Reshaping a minibinder for a cytochrome c domain-containing protein

The surface this binder covers on its target, a cytochrome c domain-containing protein, is made mostly of strands and loops. It mixes acidic side chains with small and branched hydrophobic ones and a histidine. The binder, 64 residues long, lays its first two helices and neighboring loops across it. All structures and binding effects described here are computed, not measured in a laboratory.

Target sequence: MLLPLAHEKTELIEVVRITDPMRHLSAEDLVGDDVAIWEPTQANQVLTLIKDLPGSELHRCFIPGWGIRAHSATDLLFQVAFCSRCHGARLRGPSVPAAQMGIHSFDPDSPPARELLERFRGSQSG

Starting binder: QNVSAELLIFIYQAYFEGKNREAGERVLRRLPYRIRREFERLARRAQRGEISFEEFEEELERIA

Co-folded model of the target and the binder:
Amino acid sequence: MLLPLAHEKTELIEVVRITDPMRHLSAEDLVGDDVAIWEPTQANQVLTLIKDLPGSELHRCFIPGWGIRAHSATDLLFQVAFCSRCHGARLRGPSVPAAQMGIHSFDPDSPPARELLERFRGSQSG
Amino acid sequence: QNVSAELLIFIYQAYFEGKNREAGERVLRRLPYRIRREFERLARRAQRGEISFEEFEEELERIA
């Protein structure tokens, strides 16, 4: 999945478990529970996983269960909401070029997607 | 529970310098209470110029 160039400035990721996916369609921010923080080492590993997500056939639904906010110390850079069921990830944010905004397809059964889901689920256990 | 010095520096820049206040506040609130209390005290002293930033960084490594 292609990330905005500004992703290279990421110093911290906030992890959100999305509790009301329909509100996410209309809201500018992720709506859910703030369940974890990923510091630079973990954040960079996750961004590499997201970049390694292979494309898939986009389904016509979008019911995200997990999301991230990527920050530098000075800015909110971007957000991603992931819907594994719908094979879609919505990219938004102030550092995202207009041509890159929207829902991108990904294969939820790919190795990087499976690892990403494991990291999301592991964030609730801590 | 371990907290990295890098995370504490992020919170200082984001929250205390106000550069990304909402993110800084959310992350600050997640710190363990004992670390948060000591960190806030040191951060305010650094913000007021009562300790140098180098001294502040050294103290953050001790807390972490």

Each round makes one substitution in the binder and compares it with the template, the best design so far.

Round 1. Ala14, in the binder's first helix, only grazes the target's Ala73. Does Ala14Lys raise binding?

Result: It doesn't; predicted binding drops sharply. The model finds no convincing placement for the binder. There may be too little room here for a long, charged side chain.

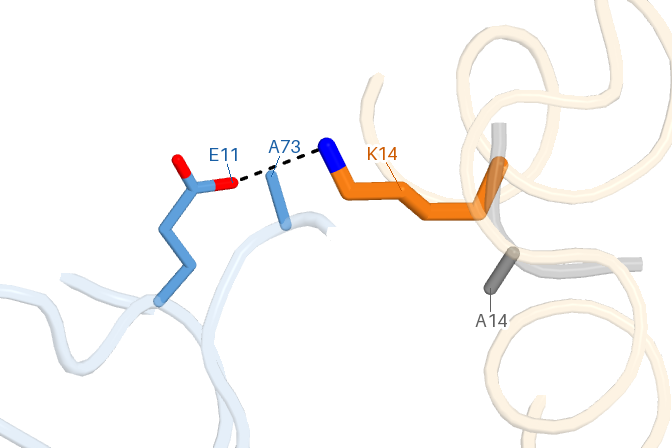
Ala14Lys near the target's Glu11 and Ala73, with the old side chain gray, the new one orange and target residues blue. Throughout, dashed lines are the polar contacts of just the one model drawn; only those that persist from model to model count as bonds in the text.

Round 2. Phe10, also in the first helix, rests against the target's Leu12, His71, Ser72 and Ala73. How does Phe10Arg look for binding?

Result: Very poor, with a steep predicted loss and no reliable bound arrangement. Arginine's charged tip prefers water and probably cannot replace a nonpolar ring in this hollow.

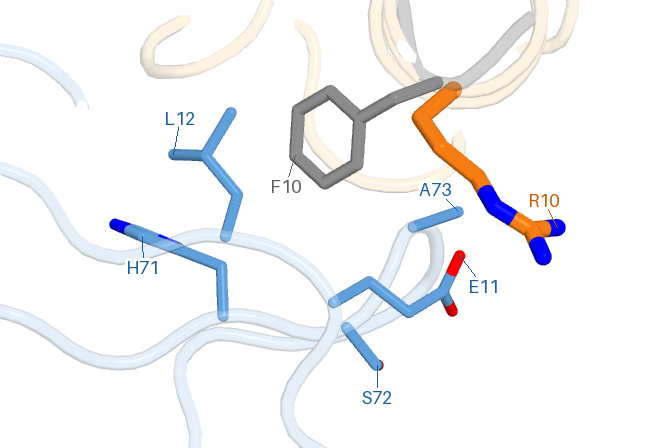
Phe10Arg, overlaid on the template's pose, with the target's Leu12, His71, Ser72 and Ala73.

Round 3. Arg30, in the second helix, hydrogen-bonds to the target backbone at Asp34 and Val35 and leans on Ala36 and Ile37. Would Arg30Phe strengthen, weaken or preserve binding?

Result: Strengthen it, by this estimate. The hydrogen bonds go, but the ring lies along that whole stretch of target strand. Covering a largely nonpolar surface seems worth more than polar bonds that water could also supply. Phe30 joins the template.

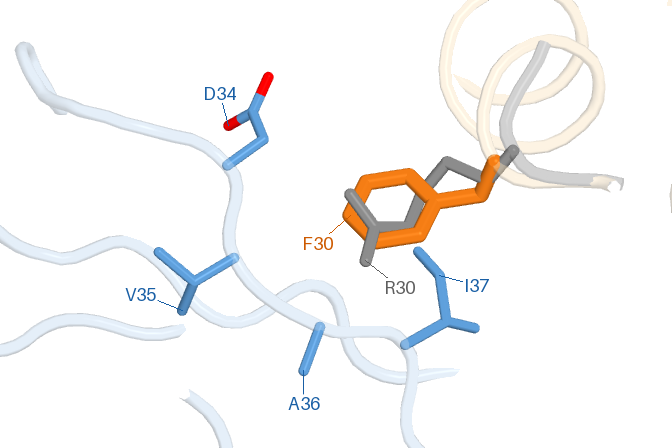
Arg30Phe beside the target's Asp34, Val35, Ala36 and Ile37.

Round 4. Leu7, in the first helix, sits against the target's Glu39. What happens to affinity with Leu7His?

Result: Predicted affinity falls a long way, and the binder's position becomes uncertain. A rigid, polar ring may fit badly where leucine's nonpolar branches lay.

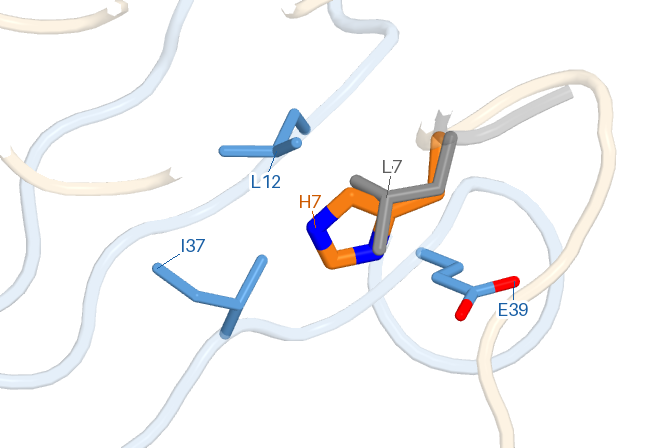
Leu7His with the target's Leu12, Ile37 and Glu39.

Round 5. Does Leu7Tyr, replacing the same leucine beside the target's Glu39, raise binding?

Result: It doesn't; modelled binding is far weaker, again without a trustworthy pose. Two ring-shaped replacements faring alike suggest a space too tight for them.

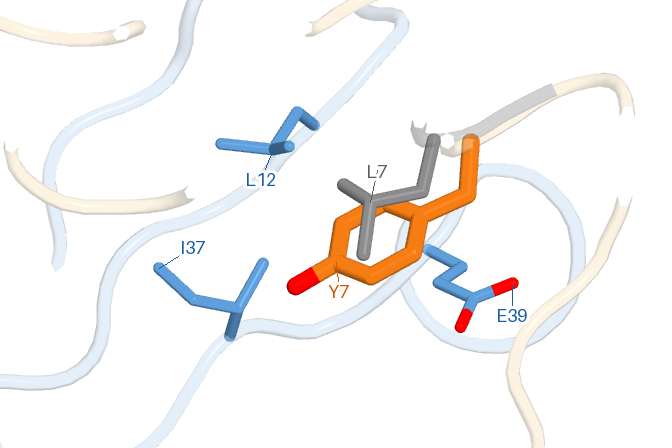
Leu7Tyr with the target's Leu12, Ile37 and Glu39.

Round 6. Asn20, in a binder loop, hydrogen-bonds to the target's His71 and the backbone of Ser72 and Asp75, and touches Thr74 and Asp75. How does Asn20Tyr look?

Result: Very poor; expected binding deteriorates greatly and no clear complex emerges. Asparagine's compact amide both donates and accepts hydrogen bonds, and bulky tyrosine is unlikely to reproduce that network.

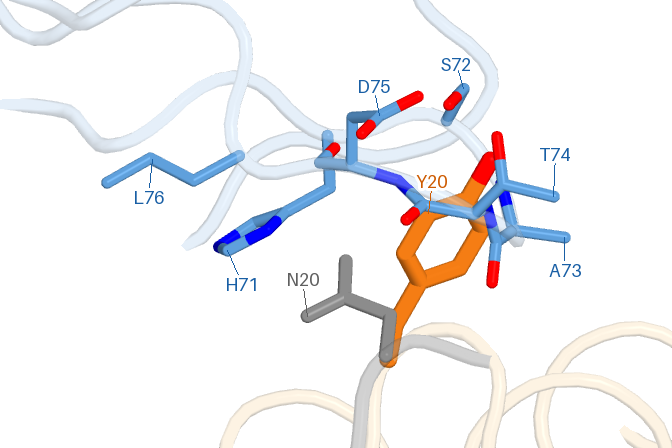
Asn20Tyr, overlaid on the template's pose, with target residues His71 through Leu76.

Round 7. In the current template, Phe10 touches the target's Glu11 as well as Leu12, His71, Ser72 and Ala73. Would Phe10Asn strengthen, weaken or preserve binding?

Result: Weaken it greatly, by this estimate, leaving the pose unresolved. A small polar side chain presumably leaves much of the ring's space empty.

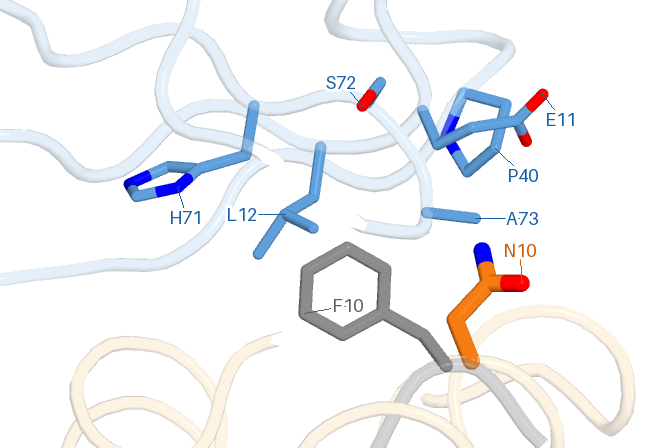
Phe10Asn among the target's Glu11, Leu12, His71, Ser72 and Ala73.

Round 8. Ser4, in the loop before the first helix, hydrogen-bonds to the target's Glu39. What happens to affinity with Ser4Val?

Result: Computed affinity falls. Valine has no hydroxyl to offer and makes no lasting contact. The binder's Val3 now meets Glu39 while Leu7 loses it, suggesting that the serine helps position this end of the helix.

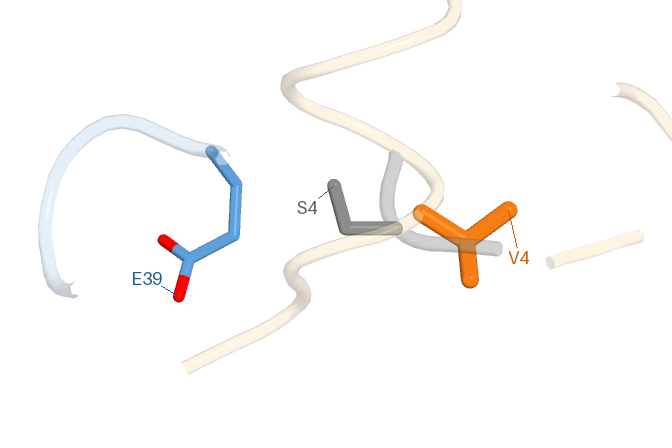
Ser4Val near the target's Glu39.

Round 9. Gln13, in the first helix, lies against the target's Ala73. Does Gln13Lys raise binding?

Result: It does, in the prediction. Lysine keeps the same contact, so the contacts don't explain the gain, though a positive charge may suit this acidic target. Lys13 is carried forward.

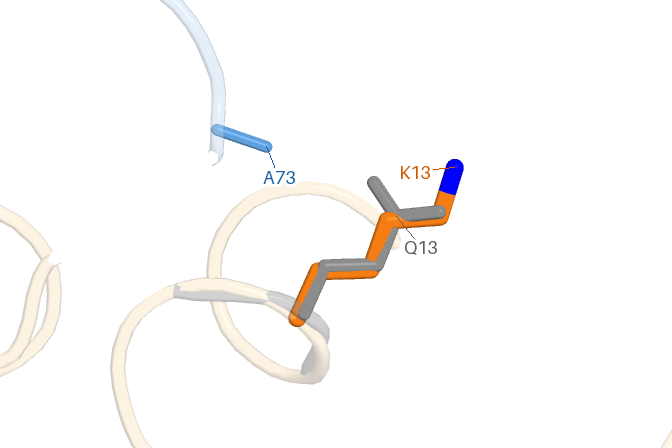
Gln13Lys beside the target's Ala73.

Round 10. Gln1, at the binder's tip, has no persistent contact with the target. How does Gln1Asn look?

Result: Unremarkable, with predicted binding about the same. The shorter amide also stays clear of the target, and the template keeps Gln1.

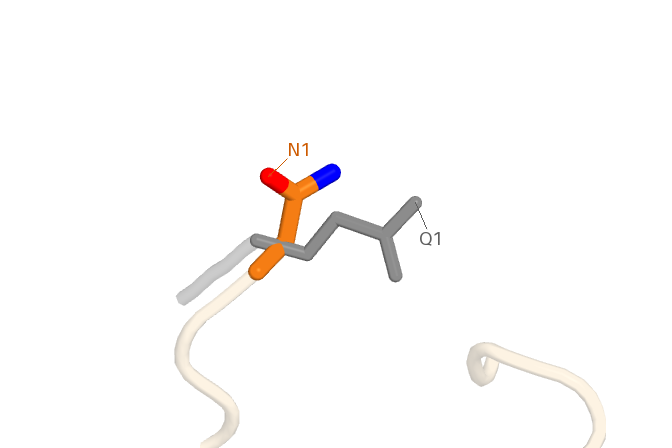
Gln1Asn, with no target residue close enough to draw.

Round 11. Leu7 still rests on the target's Glu39. Would Leu7Gln strengthen, weaken or preserve binding?

Result: Weaken it, by this estimate, though less than the rings did. Glutamine only brushes the target's Leu12, Ile37 and Glu39. The binder's Glu6 gains contact with the target's Pro40, but Ser4 loses its hydrogen bond to Glu39. A flexible polar chain seems to be accommodated without seating as well as leucine.

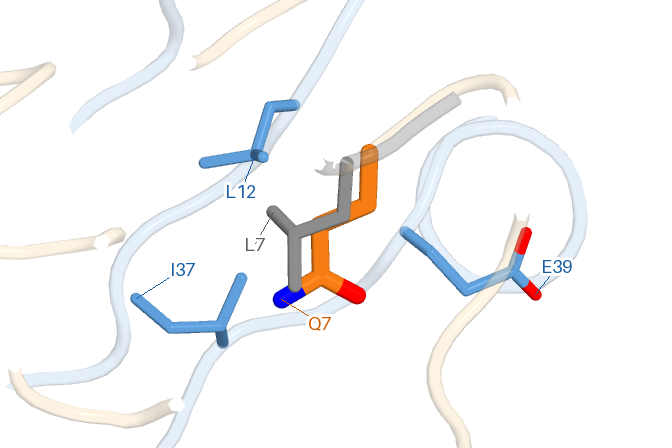
Leu7Gln with the target's Leu12, Ile37 and Glu39.

Round 12. Phe30 covers the target strand from Asp34 to Ile37. What happens to affinity with Phe30Leu?

Result: Modelled affinity falls. Leucine reaches only the target's Ile37, so being hydrophobic is apparently not enough without the ring's reach.

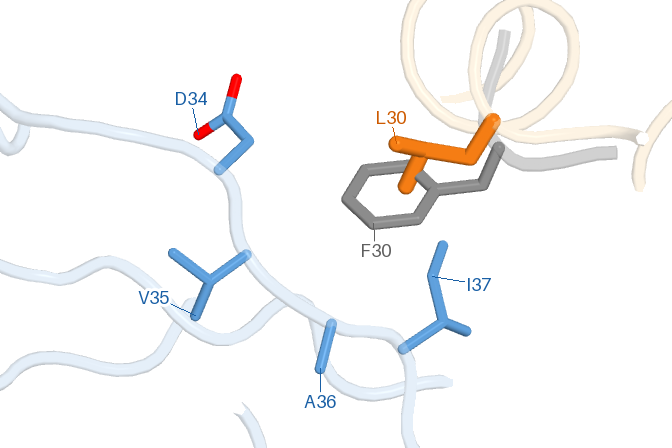
Phe30Leu beside target residues Asp34 through Ile37.

Round 13. Phe10 remains nestled among the target's Glu11, Leu12, His71, Ser72 and Ala73. Does Phe10Lys raise binding?

Result: It doesn't; predicted binding plunges, with no dependable docking. The target's nearby Glu11 might look like a partner for lysine, but any attraction apparently cannot make up for losing the ring.

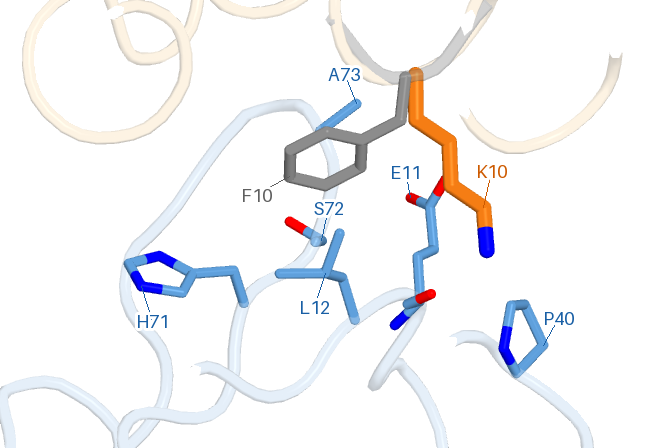
Phe10Lys, overlaid on the template's pose, with the target's Glu11, Leu12, His71, Ser72 and Ala73.

Round 14. Ala23, in the second helix, sits against the target's His71. How does Ala23Lys look?

Result: Very poor; computed binding is far weaker and the pose is in doubt. Lysine probably crowds a close approach, and its charge may end up near the target's Arg69.

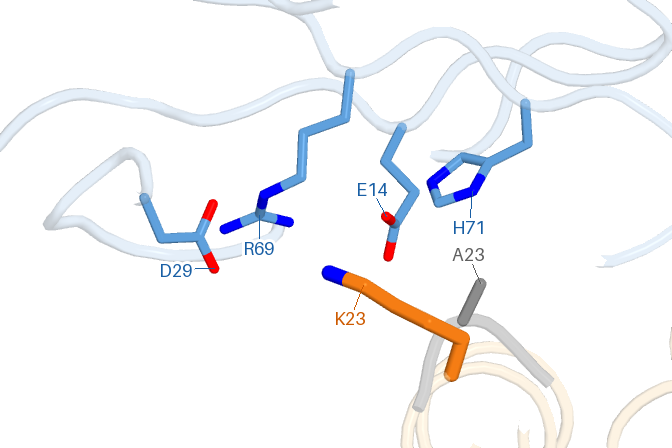
Ala23Lys with the target's Glu14, Asp29, Arg69 and His71.

Round 15. Val27, one turn along that helix, contacts the target's Leu12 and Ile37. Would Val27Ala strengthen, weaken or preserve binding?

Result: Strengthen it, by this estimate. Alanine only skims those two residues, but the binder's Leu7 now reaches the target's Ile37, and Ser4 adds a backbone hydrogen bond to the target's Glu39. Removing bulk may let the first helix settle closer, and alanine also favors helices more than valine does. Ala27 enters the template.

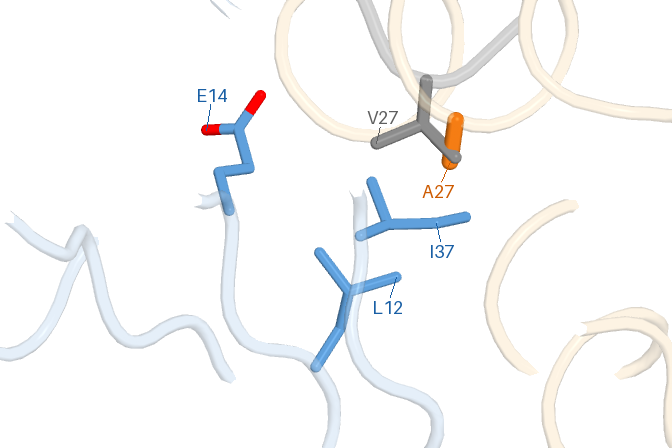
Val27Ala with the target's Leu12, Glu14 and Ile37.

Round 16. Phe10 keeps its contacts with the target's Glu11, Leu12 and His71 through Ala73. What happens to affinity with Phe10His?

Result: Expected affinity falls steeply, and the model cannot place the binder with confidence. Histidine is aromatic but smaller and more polar. Together with the arginine, asparagine and lysine results, this points to a site that needs a large nonpolar group.

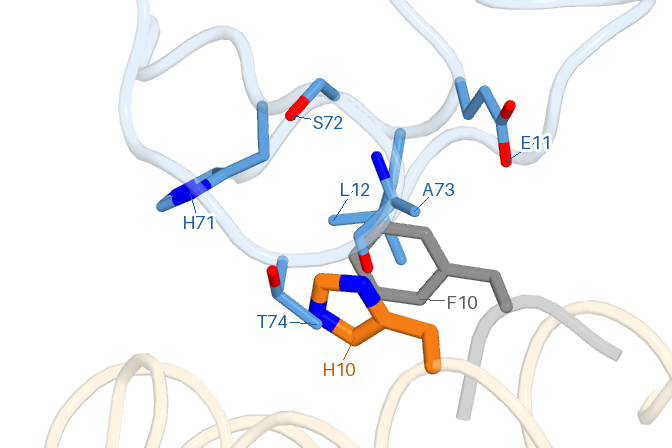
Phe10His among the target's Glu11, Leu12, His71, Ser72 and Ala73.

Round 17. Gln1 is still free of the target in the updated template. Does Gln1Asn raise binding here?

Result: It doesn't; predicted binding is essentially flat. Asparagine again finds no partner, and Gln1 stays.

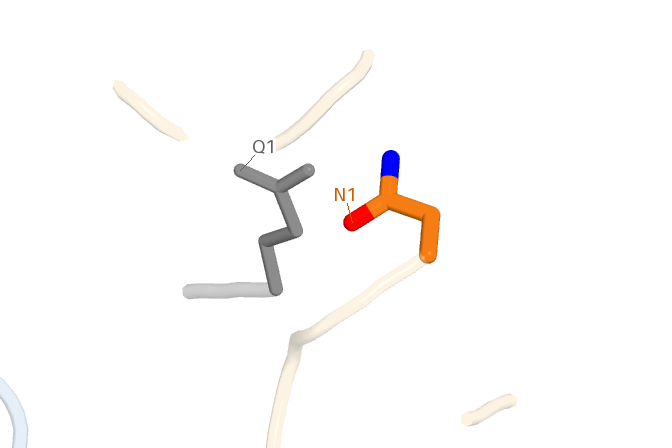
Gln1Asn, with the template overlaid on the new pose and no target residue close enough to draw.

Round 18. Phe30 now lies over the target's Val35, Ala36 and Ile37. How does Phe30Ile look?

Result: Very poor, with a large predicted loss. Isoleucine touches only the target's Ile37, and the binder's Leu7 loses its own contact with that residue. Short reach, plus branching close to the backbone, may disturb how both helices sit.

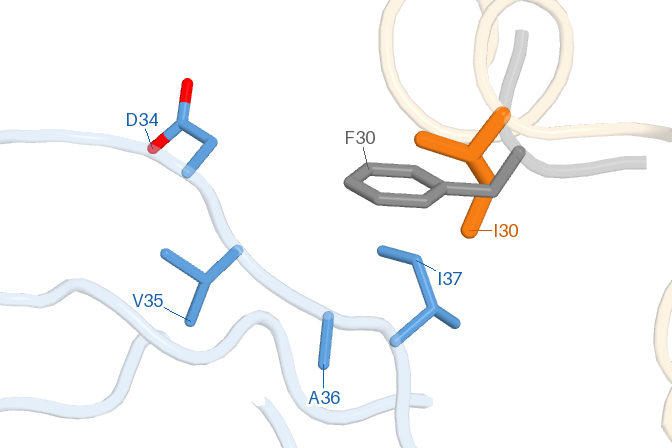
Phe30Ile beside target residues Asp34 through Ile37.

Round 19. Would Phe30Glu, replacing that same ring over the target's Val35, Ala36 and Ile37, strengthen, weaken or preserve binding?

Result: Weaken it, by this estimate. Glutamate too retains only Ile37. It costs less than isoleucine did, so lost coverage looks like a better common explanation than charge.

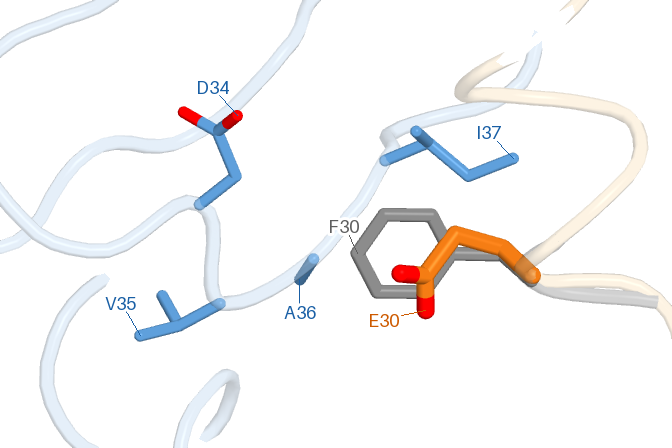
Phe30Glu beside target residues Asp34 through Ile37.

The best design is the template from round 15, carrying Gln13Lys + Val27Ala + Arg30Phe. It is predicted to bind far better than the starting binder, with a confidently modelled interface.

Final binder: QNVSAELLIFIYKAYFEGKNREAGERALRFLPYRIRREFERLARRAQRGEISFEEFEEELERIA

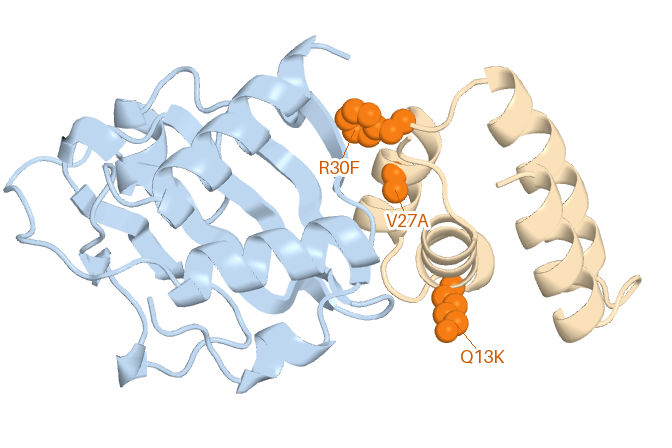
The final complex, with the target pale blue, the binder pale orange and the substituted side chains as orange spheres.

The predictions favor a binder with two phenylalanines: Phe10 against the target's Leu12 and His71 through Ala73, and Phe30 along the target's Val35 through Ile37. They also favor keeping Asn20 for its hydrogen bonds around the target's His71, Ser4 as a partner for the target's Glu39, and a nonpolar Leu7 against the target's Ile37 and Glu39. The binder's Arg26 forms a salt bridge with the target's Glu14, despite the target's Arg69 nearby, but its contribution is untested.

Around these anchors, the model prefers small side chains at binder positions 14, 23 and 27, and lysine over glutamine at 13. It argues against polar or charged groups at 10, rings or glutamine at 7, and shorter side chains at 30. The target's acidity is no general invitation to add lysine, which is predicted to help at 13 but to do serious harm at 10, 14 and 23.